The target is an Ecp2 effector protein domain-containing protein from Sordariales.

Target sequence: MQLKLAQALLALPLLTGAAPAPIIESTNLPTNDTLIEARQFAGPPCNVNSRNRDLWVEYGKSRWRTVFSASGIDPGTYCQFWKDGTNIQCGWDAGVDGGWWRVDASFDRGPLGDALYWRQLERSRENWRKAYGCTTG

Starting minibinder sequence: MEILERAKAKLVSESKDVRYYYLDYSDGSFIAVAYAGDDIYAYVNGKYTLKSKVTEEELEELLSR

Here is the predicted structure of the unmutated complex.
């Protein structure tokens, strides 16, 4: 009876993306037949997601929180794609709601700062997916 | 709006009162645009930087770089 609940609970943390970075299981070592064959019959080995979560005012600026998750790669690799904004804090934050992978960044208040945040978010999503050949979900 | 769609600017967020677009150019420059109420705001980044409230006519001119 309890095995069904334990199996479901274990599967949920791996799928939600709130968990710490998973170990990347794919090998990048080149072998002619094995790598070609795997790519022909299997989809991408990773899936990445990010989305807006929160907005607040801090020190006269808009502070935006983006949460993110991955399977098949380390979610922390997302952080390299955040270049715009100031006071960028990116990583696992265990202190909020049991933990998030998040990036917090500040932009000018008003419609142009908002537009720049949304551009940065969309570009970061595209760049993450392309750099690792992942699907998004 | 129609001029942004013809220029292939990307709509990145929308609600009742606001719409946000951007368009990246191959030289690394970009334009970000916000429609907020009846107002249009444009940020131009590149070899020069412009932040201002603009008319549709001015926006068309900025997009025709």
């Amino acid at each position: 009876m309890q095995l069904k609940l334990a199996q479901a609970l274990l599967a949920l943390p791996l799928l939600t993306g709130a968990a710490p970075a998973p170990i990347i299981e794919s090998t990048n070592l080149p072998t002619n037949d094995t790598l070609i064959e795997a790519r022909q019959f299997a989809g991408p080995p990773c899936n990445v997601n990010s989305r807006n979560r929160d907005l607040w005012v801090e020190y006269g600026k808009s502070r935006w929180r983006t949460v993110f998750s991955a399977s098949g790669i380390d979610p922390g690799t997302y952080c390299q794609f955040w270049k715009d904004g100031t006071n960028i804090q990116c990583g696992w934050d265990a202190g909020v709601d049991g933990g998030w992978w998040r990036v917090d960044a500040s932009f000018d208040r008003g419609p142009l700062g908002d537009a720049l945040y949304w551009r940065q978010l969309e570009r970061s999503r595209e760049n993450w997916r392309k750099a690792y050949g992942c699907t998004t979900g | 709006m129609e001029i942004l769609e013809r220029a292939k600017a990307k709509l990145v967020s929308e609600s009742k009162d606001v719409r946000y677009y951007y368009l990246d150019y191959s030289d690394g420059s970009f334009i970000a645009v916000a429609y907020a109420g009846d107002d249009i705001y444009a940020y131009v980044n590149g070899k020069y930087t412009l932040k201002s409230k603009v008319t549709e006519e001015e926006l068309e001119e900025l997009l025709s770089r």

All structures and binding outcomes here are computed predictions, with no experimental measurements behind them.

The starting design serves as the first template. The mutation A42L enlarges an alanine in the binder's fourth strand that only grazes the target's Leu112. Predicted binding is much weaker. The variant has no reliable placement on the target, so its contacts are unknown; perhaps leucine needs more room than this position offers.

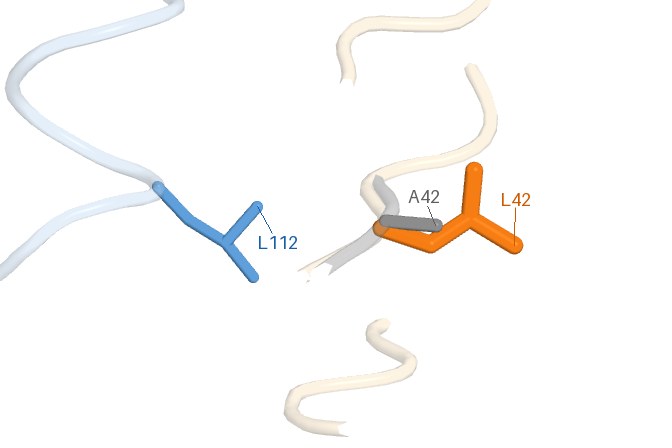
A42L overlaid on the template's pose near target Leu112, with the old side chain in gray, the new one in orange and target residues in blue. Only one of the repeated predictions is pictured each time, with dashes for its possible hydrogen bonds; the text counts only contacts that most of the models share.

V12I/S13G alters two neighbors in the first strand. Both original residues lie against the target's Trp118, and the valine also meets its Glu122. The modelled interface deteriorates sharply, leaving no dependable binding arrangement. Glycine may loosen the strand, or isoleucine may fit poorly, but this pair cannot separate the two effects.

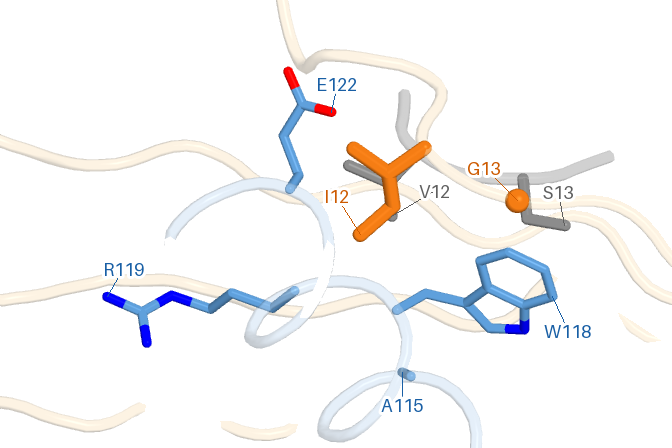
V12I/S13G beside target Ala115, Trp118, Arg119 and Glu122.

K10D/F30R replaces binder Lys10, which forms salt bridges with target Glu122 and Glu126, and binder Phe30, which rests on target Leu116 and Arg119. The pair is predicted to be strongly deleterious, and the binder's position becomes uncertain. Repulsion is a plausible cause at either site, since aspartate would face two glutamates and arginine another arginine.

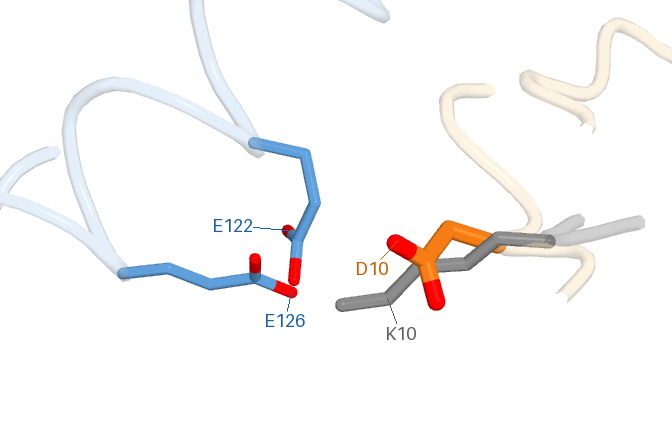
K10D overlaid on the template's pose, with target Glu122 and Glu126.

F30E/A42Q/Y43I changes three binder residues near the target's leucines. Phe30 touches target Leu116 and Arg119, Ala42 brushes Leu112, and Tyr43 leans on Leu116. By the score this variant is far inferior, and it cannot be placed with confidence. Removing two aromatic rings may uncover a nonpolar patch, although the glutamine could also contribute.

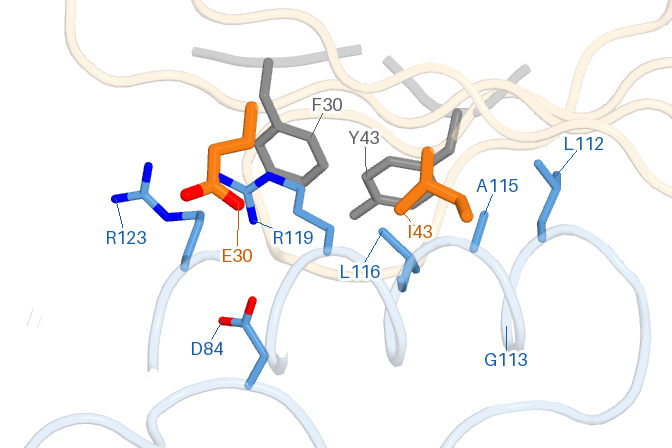
Y43I and F30E on the template's pose, with target residues including Leu112, Leu116 and Arg119.

In K10Y/A34G/Y41R, the binder's Lys10, partner of the two target glutamates, changes along with Ala34, which touches target Pro111, and Tyr41, which covers target Pro111 and Leu112. The combination is predicted to diminish binding greatly. No trustworthy complex emerges. Lost salt bridges, a more flexible strand and a charge beside nonpolar residues are all possible causes.

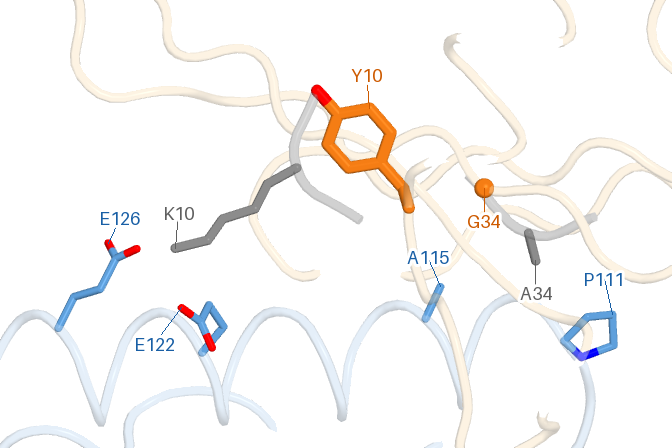
K10Y and A34G on the template's pose, with target Pro111, Ala115, Glu122 and Glu126.

S15F replaces a first-strand serine that has no persistent contact with the target. The modelled interface improves greatly, and this variant becomes the template. The new Phe15 nestles against target Leu55, Trp64 and Trp118. Elsewhere, binder Ala32 gains contact with target Ala115, while binder Tyr20 and Ala36 lose touch with target Pro111. Since the mutation stands alone, the gain belongs to it. The ring probably buries a hydrophobic patch, formed where the target's strands meet its helix, that serine is too small and polar to cover.

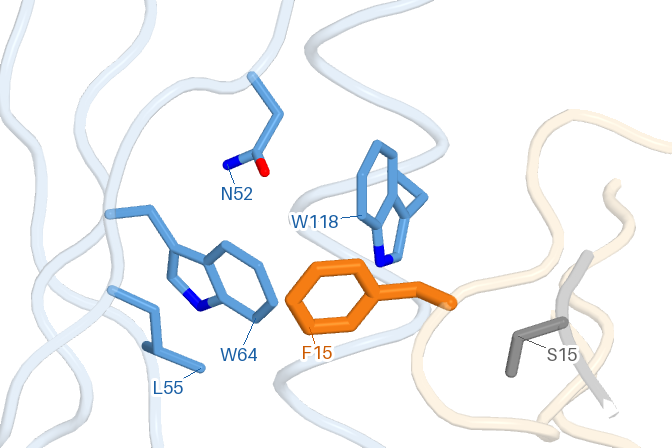
S15F with the old binder overlaid on the new pose, among target Asn52, Leu55, Trp64 and Trp118.

K8G/A32V/L50N changes a loop lysine with no steady target partner, the third-strand alanine now touching target Ala115, and a fifth-strand leucine that skims target Leu112. Predicted binding is stronger, so all three mutations enter the template. Val32 reaches target Leu116 and Arg119 as well as Ala115, and binder Tyr43 picks up target Leu112. Gly8 and Asn50 make no lasting contact across the interface. Valine suits a strand and may fill a gap against the helix, though its effect is not isolated.

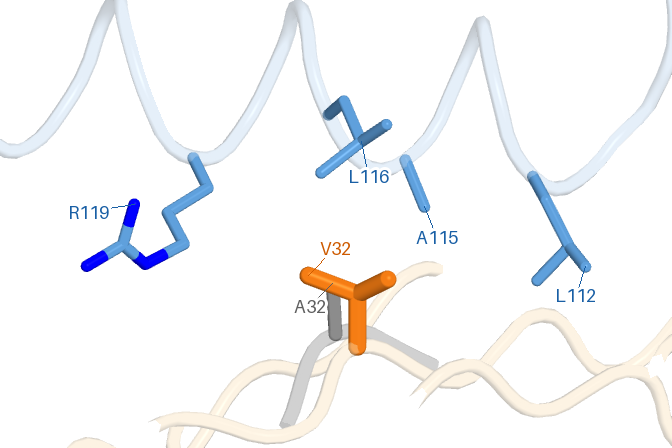
A32V facing target Leu112, Ala115, Leu116 and Arg119.

Y22D puts aspartate in place of a second-strand tyrosine that lies across target Arg119, Glu122 and Arg123. This mutation is predicted to be highly deleterious. Asp22 touches only Arg119, with which it forms a salt bridge, and binder Phe15 loses target Leu55. The new charge pair apparently cannot replace a broad ring resting on several long side chains, and the target's nearby Glu122 may also disfavor an acid.

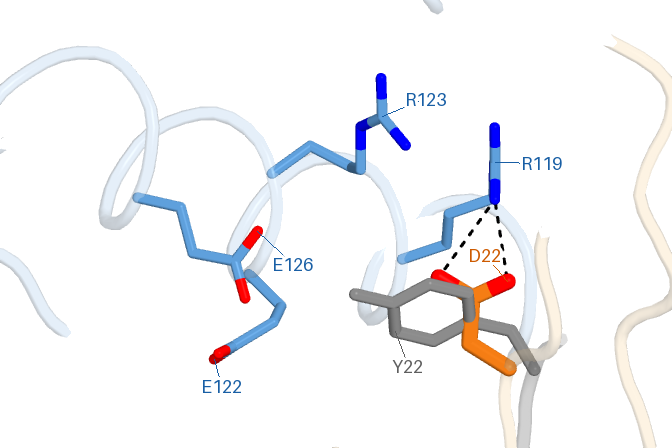
Y22D beside target Arg119, Glu122, Arg123 and Glu126.

V12I now appears by itself, adding one carbon to the valine that contacts target Trp118 and Glu122. The variant is inferior to the template by the score. Ile12 keeps both contacts and adds target Arg119, but binder Lys10 loses its salt bridge to Glu122. The extra bulk may disturb that neighboring pair, so an added contact need not mean a net gain.

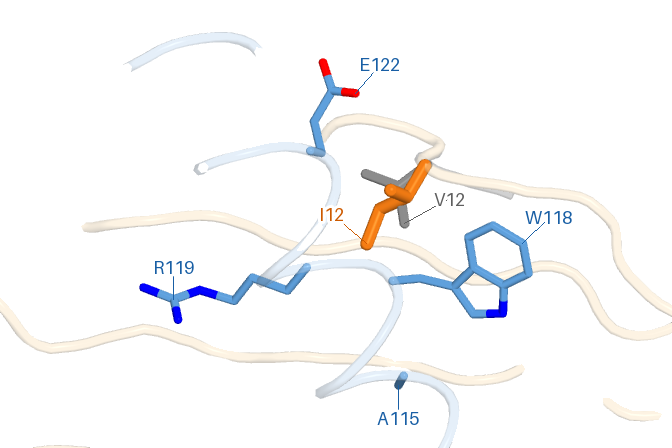
V12I with target Ala115, Trp118, Arg119 and Glu122.

D17G removes the side chain of a binder loop aspartate that does not consistently reach the target. The change is predicted to be neutral, and the template keeps Asp17. Glycine makes no steady contact either, which suggests that this position has little role in recognition.

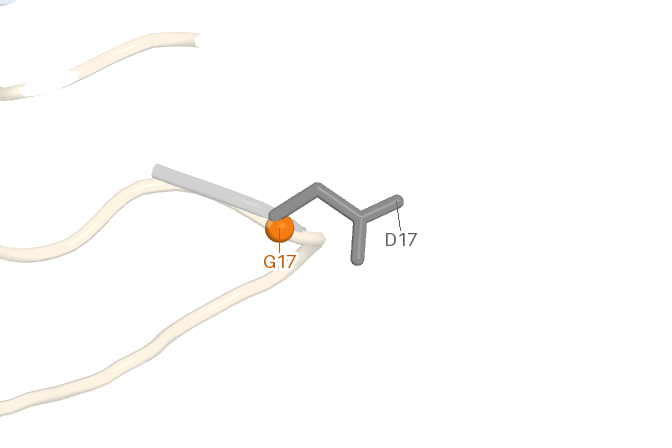
D17G in a binder loop, with no target residue close enough to be drawn.

S13A/A36D changes the serine lying against target Trp118 and a loop alanine that now lacks a stable target contact. Together they are predicted to boost binding, and both are carried forward. Ala13 still touches Trp118, while Asp36 finds no regular partner. The contacts do not explain the gain. A small nonpolar group may suit the tryptophan better than a hydroxyl does, but either mutation could be responsible.

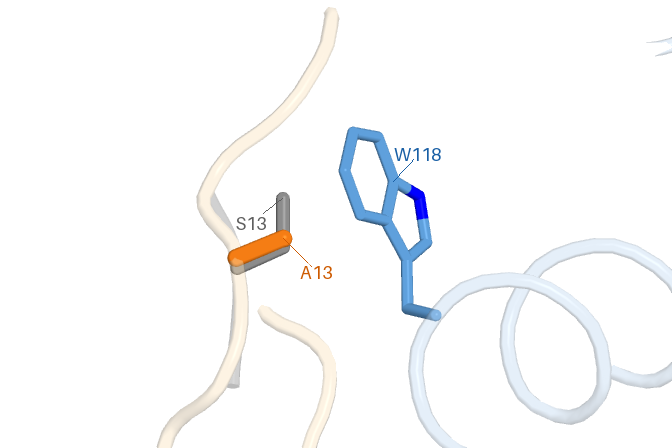
S13A next to target Trp118.

D24A/V32P/Y43Q spans three binder strands. Asp24 forms salt bridges with target Arg119 and Arg123, Val32 sits against target Ala115, Leu116 and Arg119, and Tyr43 covers target Leu112 and Leu116. The modelled interface deteriorates severely, and the binding geometry is no longer well defined. Each mutation has a plausible cost: alanine cannot pair with the arginines, proline interrupts a sheet's backbone hydrogen bonds, and glutamine offers the leucines a polar group.

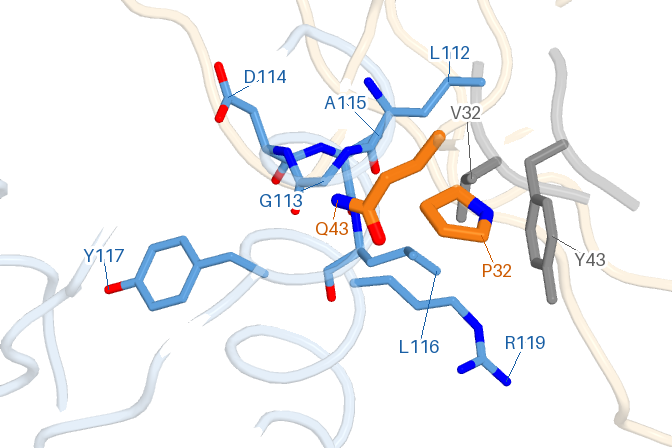
Y43Q and V32P on the template's pose, with target residues including Leu112, Ala115, Leu116 and Arg119.

F30M/V32F/Y41F exchanges one largely hydrophobic side chain for another at each site. Binder Phe30 and Val32 share target Leu116 and Arg119, Val32 also meets target Ala115, and Tyr41 lies on target Pro111 and Leu112. Predicted binding is far weaker, with no placement secure enough to reveal new contacts. Shape probably matters as well as hydrophobicity. A ring at position 32 could hold the sheet away from the helix, though the other changes may share the blame.

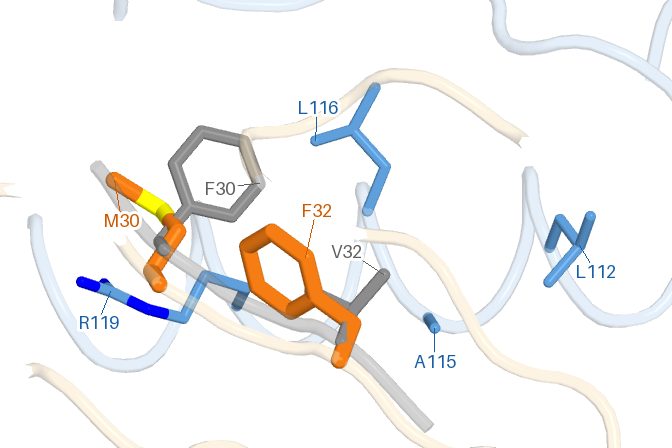
V32F and F30M beside target Leu112, Ala115, Leu116 and Arg119.

A13W/F15W/Y41M replaces the alanine on target Trp118, the phenylalanine on target Leu55, Trp64 and Trp118, and the tyrosine on target Pro111 and Leu112. By the score, the result is greatly inferior. How the variant would dock is unresolved. Two tryptophans on the same face of a strand may overcrowd the patch, and losing the ring at position 41 may add to the cost.

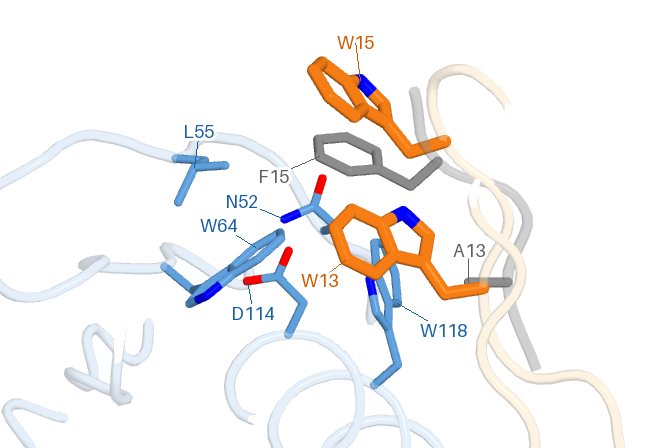
F15W and A13W on the template's pose, with target residues including Leu55, Trp64 and Trp118.

K10Y/A13Y/S52W introduces aromatic rings where binder Lys10 pairs with target Glu122 and Glu126, Ala13 touches target Trp118, and Ser52 just reaches target Leu112. These mutations are predicted to diminish binding substantially, and no convincing bound arrangement is found. Lost charge pairing, crowding at the two small residues, or both could account for this.

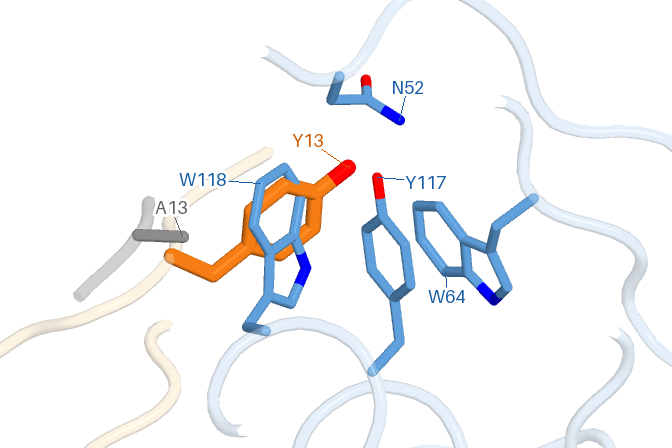
A13Y on the template's pose, with target Asn52, Trp64, Tyr117 and Trp118.

K16Y changes a binder loop lysine in glancing contact with target Leu55. Predicted binding is essentially unchanged, and the mutation is not kept. Tyr16 has no sustained target contact, and binder Tyr43 loses target Leu116 without an evident penalty. Although adjacent to Phe15, this position seems poorly placed to use the same hydrophobic patch.

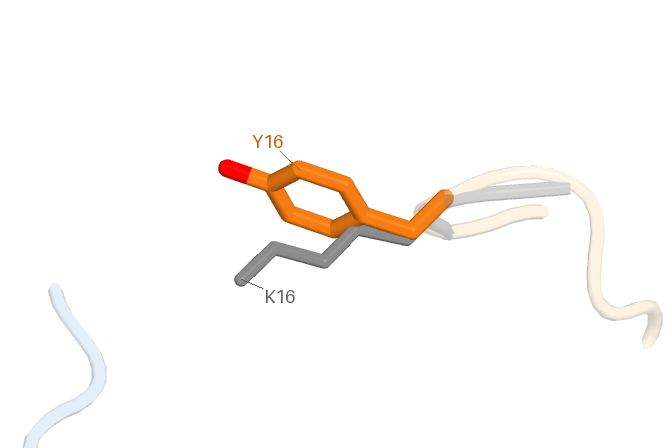
K16Y with the old binder overlaid on the new pose and no target residue near enough to be drawn.

The best design overall is the template carrying K8G/S13A/S15F/A32V/A36D/L50N. It is far superior to the start by the score, and its interface is modelled with confidence.

Final sequence: MEILERAGAKLVAEFKDVRYYYLDYSDGSFIVVAYDGDDIYAYVNGKYTNKSKVTEEELEELLSR

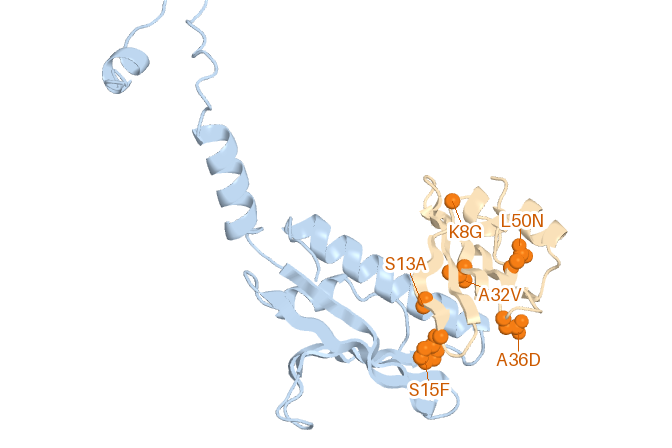
The whole final complex, with the target in pale blue, the binder in pale orange and side chains that differ from the start as orange spheres.

For this target, the predictions favor a sheet laid along the helical stretch from Pro111 to Glu126. The clearest gain comes from phenylalanine at binder position 15, which reaches the target's Leu55, Trp64 and Trp118. Single mutations also support tyrosine over aspartate at position 22 and valine over isoleucine at position 12.

Other preferences rest on modelled contacts and combined mutations, so they are less certain. The binder's aromatic Phe30, Tyr41 and Tyr43 cover the target's Pro111, Leu112 and Leu116, while binder Tyr20, never mutated, lies on target Ala115 and Trp118 and hydrogen-bonds to Asp114. Compact nonpolar residues, the binder's Ala13, Val32 and Ala34, appear to suit the closer approaches. Charges are complementary, with binder Lys10 facing target Glu122 and Glu126, and binder Asp24 facing target Arg119 and Arg123.

The predictions disfavor variants that remove these charge pairs, trade interface rings for charged or polar groups, put glycine or proline in the contacting strands, or place large rings at positions 13 and 32. Leucine at position 42 is disfavored even by itself. The binder's loop positions 16 and 17 tolerate the mutations tried, but show no predicted gain from them.